Scientist: The target is Prp, a ribosomal processing cysteine protease from Erysipelotrichaceae, and the binder is a nanobody, numbered sequentially along its chain.

Target sequence: MIYVYLNQKDRQIGSVKITGHADSTTETLDLVCAEVSAVSVGILNAIDTLCEGSCLIQMESGFVSIEVQSNSDTLQIILKTLVIQLETIINTNKKYIKMIRREV

Starting nanobody: QVQLVESGGGLVQAGDSLRLACAASGITSSIKEIGWFRQAPGKEREYIARILWRKDKAYYADSVKGRYTISRDNAKNTAYLQMNSLKPEDTANYYCAARVGSYSGRRPILYTYWGQGTQVTVSS

Structure prediction before any mutation:
């Protein structure tokens, strides 16, 4: 099971954490893991290119953590794009991936 | 292709200051950022601070904000960690590390190159 943890305050994303996307037990779950990995890594590189240094990144197999350290309107658009991409994956894969939203 | 060497550790008293250096050599143009980490015996490695290599922009963990300053000397390919108002709980082995290249899902390693560490001991 893939979990997406989203922390927000006043409609601004403070952090995104993604876990469980390195599980390879079935072909269907492998495809969902690959989709999640592709969009998450792509967004990490977009942040690195367009908003260099703005986030504290943690990364290991089946784990990505994005914590905002220097917020901007550009960064929020990038992070909201990630959330929309993950929601797109969730809409057709609800057995394999869930989003947990927290207002802080 | 990148080598990092820490220096400046030692024994100091609480309230003292200490300056660590992280000297980079090799293909230093590939470095995206330098991070400082610390690890006390029996504890997990802790992120402290990082500096963007090209923009000289620094970021800090909350645990050290206001007491530590990271900086860079472009001519010497060296990052510095200035540590002020040291406390016994700052006692640890301090490491610098370099992030190079783009993020990759196939090799999910954030910092590719690490120094050997330098010990900082703060007595009360």
């Amino acid at each position: 099971m893939i979990y997406v943890y989203l922390n927000q305050k006043d409609r601004q994303i403070g952090s995104v954490k993604i876990t469980g996307h390195a599980d390879s037990t079935t072909e269907t779950l492998d495809l969902v893991c690959a989709e999640v990995s592709a969009v998450s890594v792509g967004i990490l590189n977009a942040i690195d290119t367009l908003c260099e240094g703005s986030c504290l990144i943690q990364m290991e197999s089946g784990f990505v953590s994005i914590e905002v350290q220097s917020n901007s309107d550009t960064l929020q658009i990038i992070l909201k794009t990630l959330v929309i991409q993950l929601e797109t994956i969730i809409n057709t894969n609800k057995k394999y991936i869930k989003m947990i939203r927290r207002e802080v | 292709q990148v080598q990092l060497v820490e220096s400046g550790g030692g024994l100091v008293q609480a309230g003292d200051s200490l300056r660590l250096a992280c000297a980079a050599s090799g293909i230093t143009s590939s470095i995206k950022e330098i991070g400082w980490f610390r690890q006390a015996p029996g504890k997990e490695r802790e992120y402290i601070a990082r500096i963007l290599w090209r923009k000289d922009k620094a970021y800090y963990a909350d645990s050290v904000k206001g007491r530590y300053t990271i900086s860079r000397d472009n001519a010497k390919n060296t990052a510095y960690l200035q540590m002020n108002s040291l406390k016994p709980e700052d006692t640890a082995n301090y490491y610098c590390a370099a992030r190079v290249g783009s993020y990759s899902g196939r090799r999910p390693i954030l910092y590719t190159y690490w120094g050997q560490g330098t010990q900082v001991t703060v007595s009360s």

Where is the site?

Colleague: It spans the target's helical V41, N45 and D48, the strand from C55 to E60, and loop residues E52, G53, S54 and Q69. Every structure and change in binding here is a prediction rather than a measurement.

Scientist: What does Y59R do in the nanobody's CDR2?

Colleague: It scores below the start. Tyrosine rests on the target's G53 and Q69 and hydrogen-bonds to the G53 backbone. Arginine only grazes them, so a flat ring probably suits this loop better.

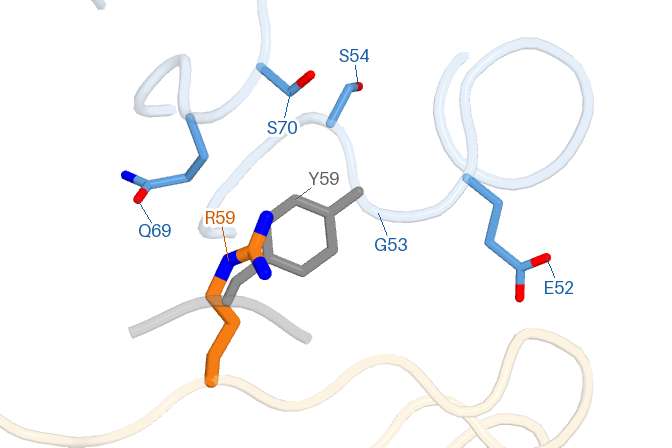
Y59R near the target's G53 and Q69, with the old side chain gray, the new one orange and target residues blue. Only one of the repeated predictions is pictured each time, with dashes for its possible hydrogen bonds; the text goes by what most predictions agree on, which may be fewer bonds.

Scientist: And R50G, also in CDR2?

Colleague: That is a far poorer predicted binder. Arginine hydrogen-bonds to the target's Q69 and the backbone of G53 and C55. Glycine has no side chain to do that, and no reliable pose emerges.

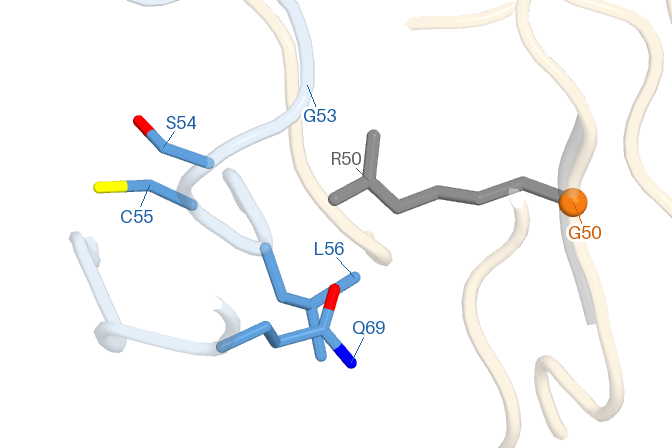
R50G laid onto the earlier pose, beside the target's G53, C55 and Q69.

Scientist: How does nearby L52A fare?

Colleague: It is expected to hurt. Leucine covers the target's E52 and G53, while alanine makes no lasting contact. The binder's R50 also loses bonds to G53 and Q69, suggesting that leucine steadies its neighbor.

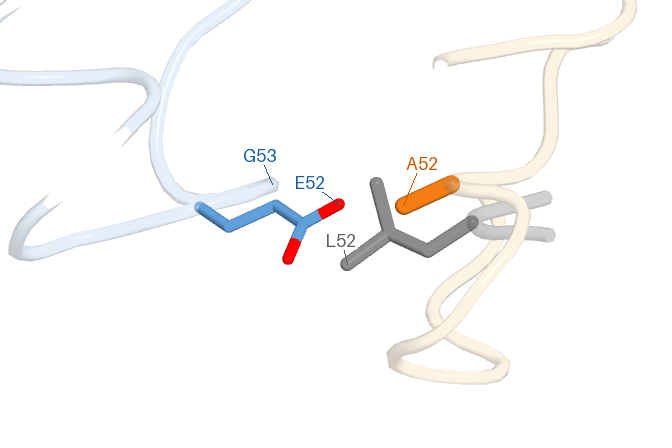
L52A beside the target's E52 and G53.

Scientist: What about R50N?

Colleague: It underperforms the start in silico. Asparagine is polar but apparently too short to replace arginine's hydrogen bonds, and it merely brushes the target's L56. The start remains the running best.

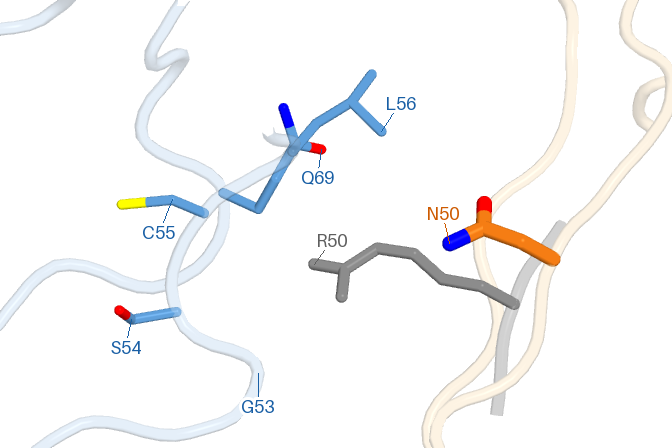
R50N near the target's G53, C55, L56 and Q69.

Scientist: What happens with Y103R in CDR3?

Colleague: It is predicted to boost binding and becomes the running best. Tyrosine lies against the target's L44, N45, D48 and I57, whereas arginine holds no steady contact. However, the pose shifts: the binder's R99 reaches the target's I57, and the binder's T112 hydrogen-bonds to the target's M59 backbone. The gain plausibly comes from this new seating.

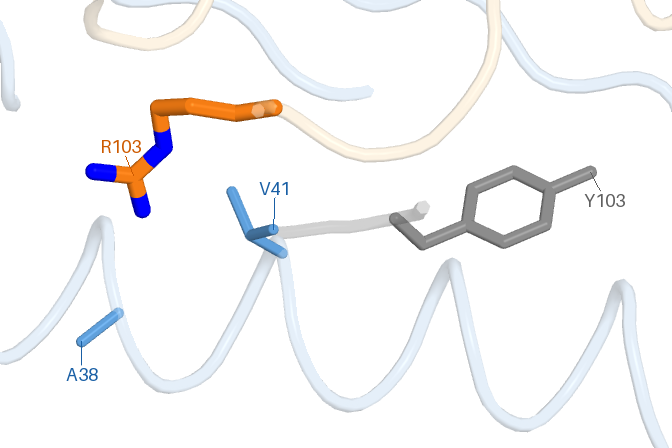
Y103R near the target's A38 and V41, with the old binder laid onto the new pose.

Scientist: And adding P108L in the same loop?

Colleague: This mutant scores above the running best and replaces it. Proline has no stable contact in the shifted pose. Leucine lightly touches the target's V41 and N45, and the binder's L110 gains packing on V41. Better nonpolar cover of the helix may be the reason.

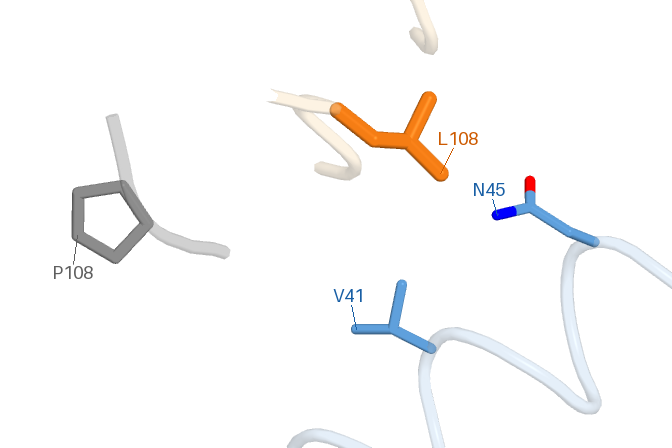
P108L beside the target's V41 and N45, with the old binder laid onto the new pose.

Scientist: What does R99L do in CDR3?

Colleague: It scores about level with the running best and is not kept. Leucine gives up arginine's salt bridge to the target's D48 but still packs on I57. The bridge seems dispensable, though contacts gained elsewhere may compensate.

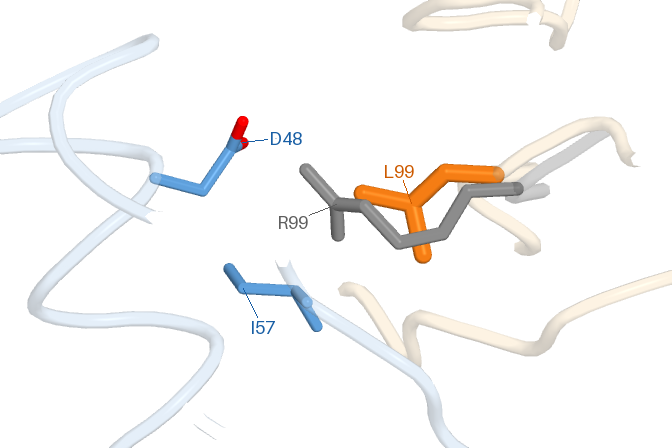
R99L beside the target's D48 and I57.

Scientist: Back in CDR2, how about Y59P?

Colleague: The mutation is predicted to diminish binding. Tyrosine still sits on the target's G53, while proline just skims Q69. As with arginine here, losing the aromatic face is the likely cost.

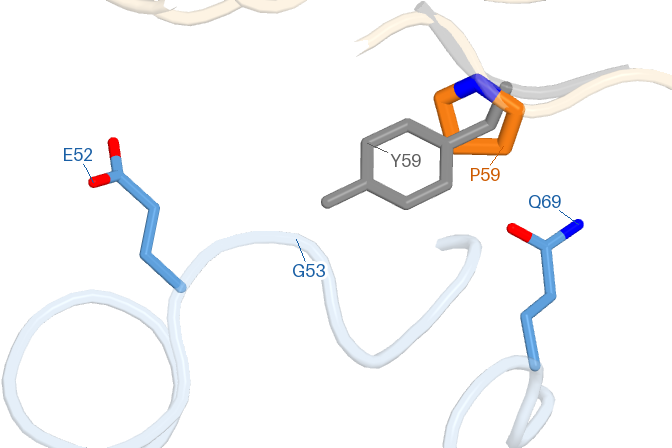
Y59P near the target's E52, G53 and Q69.

Scientist: And R99K?

Colleague: It scores far below the running best. Lysine keeps the charge, yet makes no bridge to the target's D48 and hardly reaches I57. The pose moves, and the binder's K32 loses its own D48 bridge. Since leucine is tolerated, packing on I57 may matter more than charge.

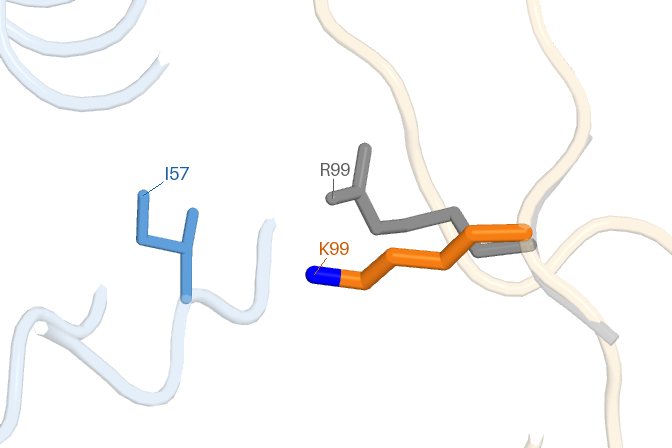
R99K near the target's I57, with the old binder laid onto the new pose.

Scientist: What comes of R50L?

Colleague: It is expected to hurt badly. Leucine's side chain cannot hydrogen-bond to the target's G53, C55 or Q69, and the pose becomes uncertain. Together with glycine and asparagine, this suggests the position needs both reach and hydrogen-bond donors.

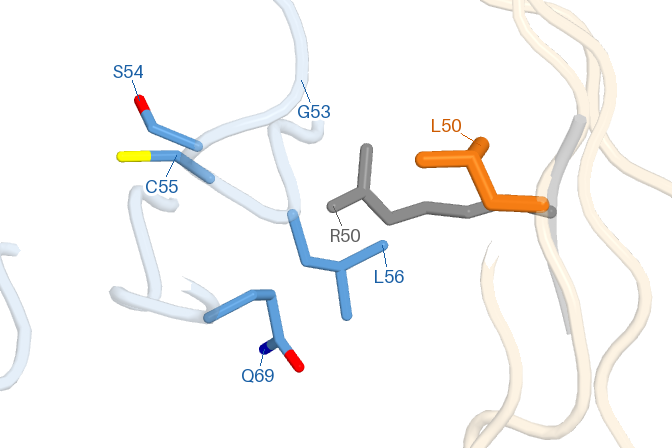
R50L beside the target's G53, C55 and Q69.

Scientist: How does L110Q fare in CDR3?

Colleague: It is a much poorer predicted binder. Leucine nestles among the target's V41, L44 and M59, and glutamine retains only M59. The pose shifts and the binder's T112 loses its bonds to the strand. A polar amide probably suits this greasy patch poorly.

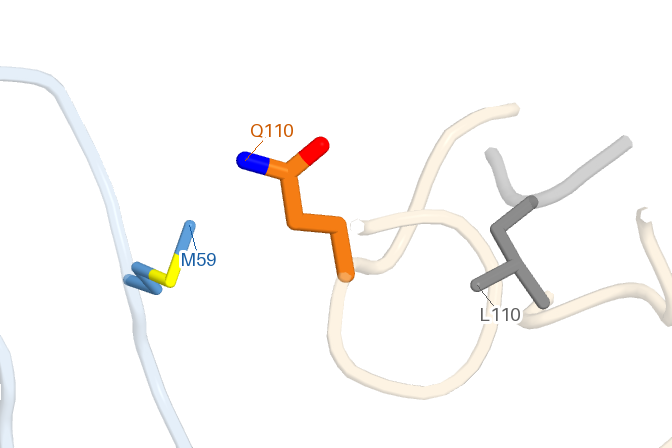
L110Q near the target's M59, with the old binder laid onto the new pose.

Scientist: Further along CDR3, what about T112W?

Colleague: This mutant underperforms the running best in silico. Threonine bonds to the target's M59 backbone through both its own backbone and its hydroxyl. Tryptophan instead bonds to the target's I57 backbone and leans on Q58, which apparently does not make up for losing that pairing.

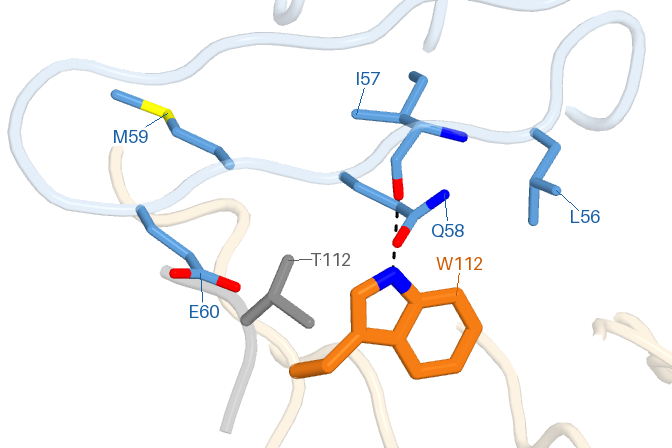
T112W along the target's strand from L56 to E60.

Scientist: And T112E?

Colleague: That is predicted to diminish binding sharply. Glutamate forms no persistent contact, the bonds to the target's M59 vanish, and the pose changes. Both replacements suggest that the strand edge favors a small side chain with a hydroxyl.

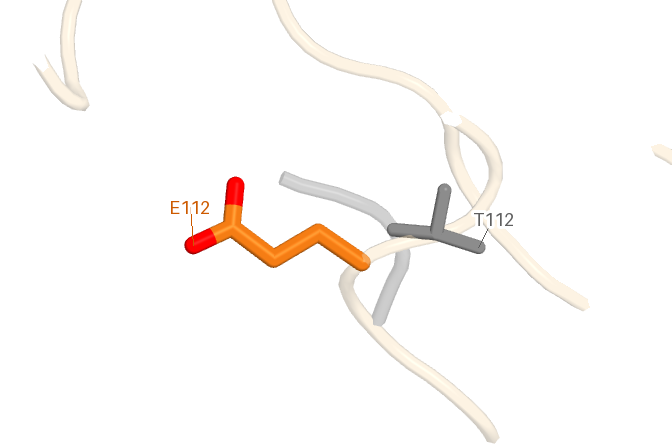
T112E with the old binder laid onto the new pose, and no target residue close enough to draw.

Scientist: What does Y111D do next door?

Colleague: It scores below the running best. Tyrosine and aspartate each only graze the target's M59, so the contacts don't explain the drop. A negative charge near the target's E60 could be unfavorable.

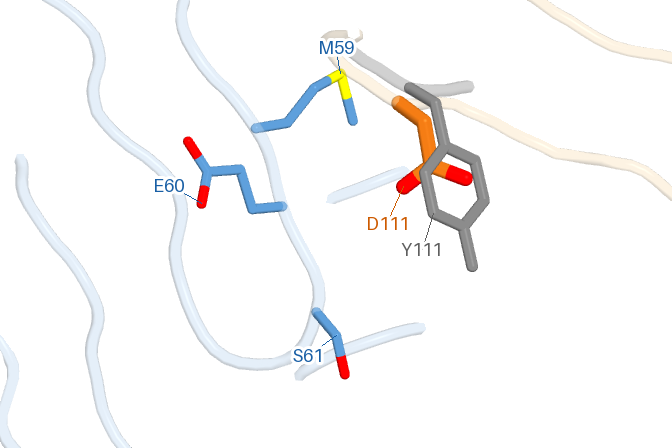
Y111D near the target's M59, E60 and S61.

Scientist: And K32Y in CDR1?

Colleague: It outperforms the running best in silico and is carried forward. Lysine forms a salt bridge with the target's D48, while tyrosine packs against D48 and hydrogen-bonds to E52. Engaging both acids may be worth more than an exposed charge pair. The binder's Y111 also settles onto the target's M59.

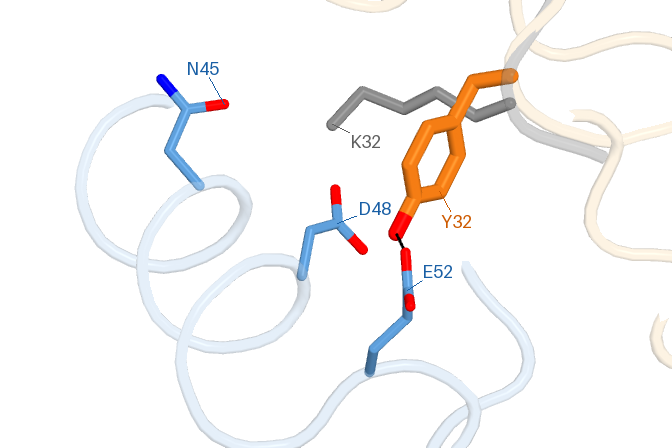
K32Y beside the target's N45, D48 and E52.

Scientist: How does L110P do on that background?

Colleague: It is a far poorer predicted binder. Leucine now only brushes the target's D48 and M59. Proline packs on M59, but the pose shifts, and the binder's F37, R99 and Y111 lose packing on the strand. Proline's rigid backbone may distort CDR3.

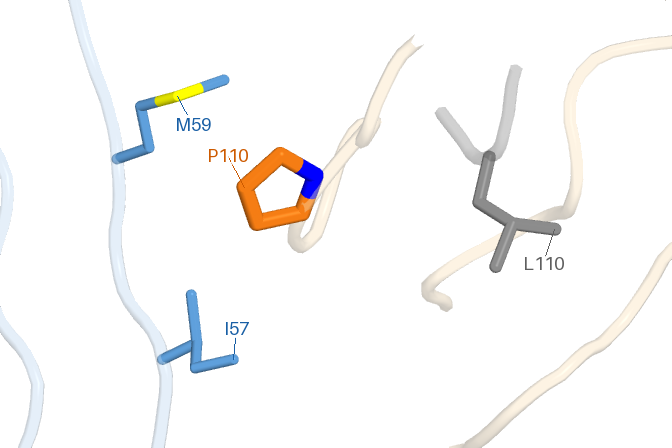
L110P near the target's I57 and M59, with the old binder laid onto the new pose.

Scientist: What about Y111S?

Colleague: It is expected to hurt a great deal. Serine scarcely reaches the target's M59, where tyrosine now packs, and the binder's Y47 and R50 lose touch with the target's Q69. With aspartate also falling short, the large ring looks important.

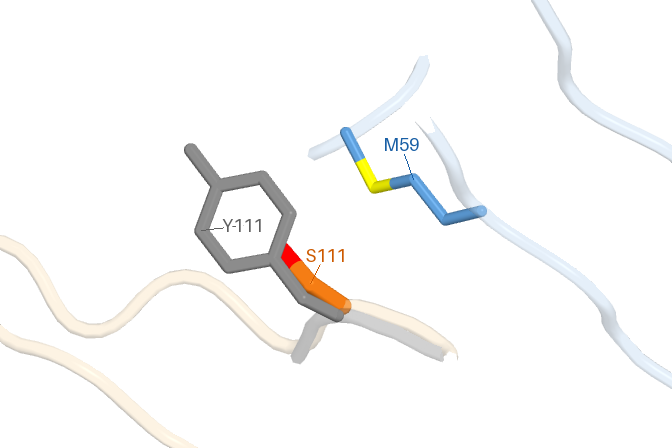
Y111S beside the target's M59.

Scientist: And L110I?

Colleague: Predicted binding is about unchanged, so leucine stays. Isoleucine makes similarly light contact with the target's D48 and M59, plus N45, although the binder's Y32 loses its contacts. Unlike glutamine or proline, it preserves a branched, nonpolar side chain, which probably suffices.

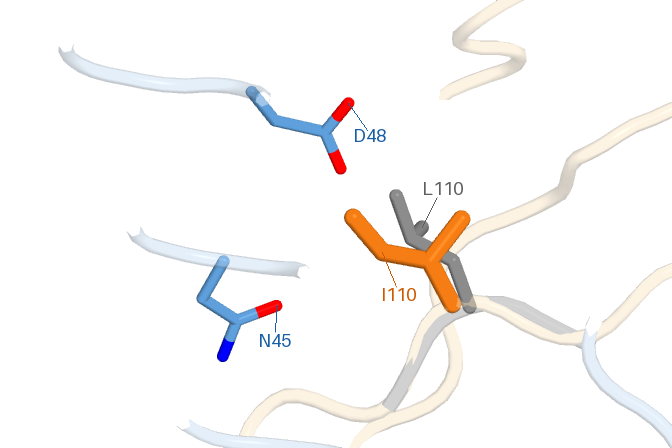
L110I near the target's N45 and D48.

Scientist: Which design comes out best overall?

Colleague: The one carrying Y103R, P108L and K32Y. It scores far above the start, with a confidently predicted interface.

Its sequence: QVQLVESGGGLVQAGDSLRLACAASGITSSIYEIGWFRQAPGKEREYIARILWRKDKAYYADSVKGRYTISRDNAKNTAYLQMNSLKPEDTANYYCAARVGSRSGRRLILYTYWGQGTQVTVSS

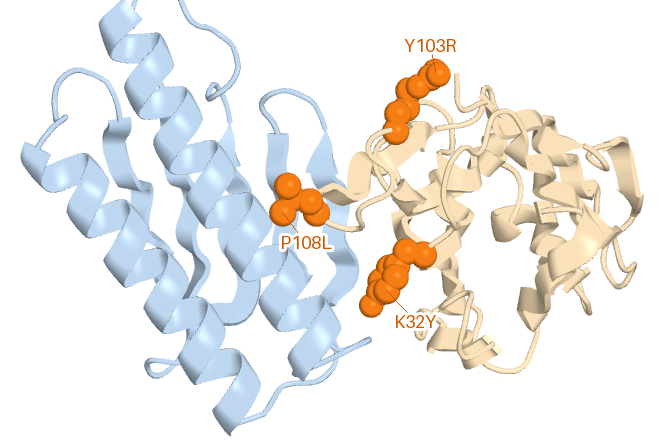
The final complex, with the target pale blue, the binder pale orange and side chains that differ from the start as orange spheres.

Scientist: So what does this target want from a binder?

Colleague: At the target's loop around G53, the predictions favor the binder's R50 as a long hydrogen-bond donor, flanked by nonpolar L52 and aromatic Y59. Against the target's D48 and E52, they prefer tyrosine to lysine at binder position 32.

Along the target's strand, they favor arginine or leucine at binder position 99 to cover I57, with Y111 packing on M59 and T112 pairing with its backbone. Toward the helix, they favor leucine at binder position 108 and leucine or isoleucine at 110. Arginine at 103 appears to help indirectly, through the pose.

They disfavor replacing the binder's R50, shrinking L52, or removing the rings at 59 and 111. They also count against lysine at 99, glutamine or proline at 110, and a bulky or acidic residue at 112.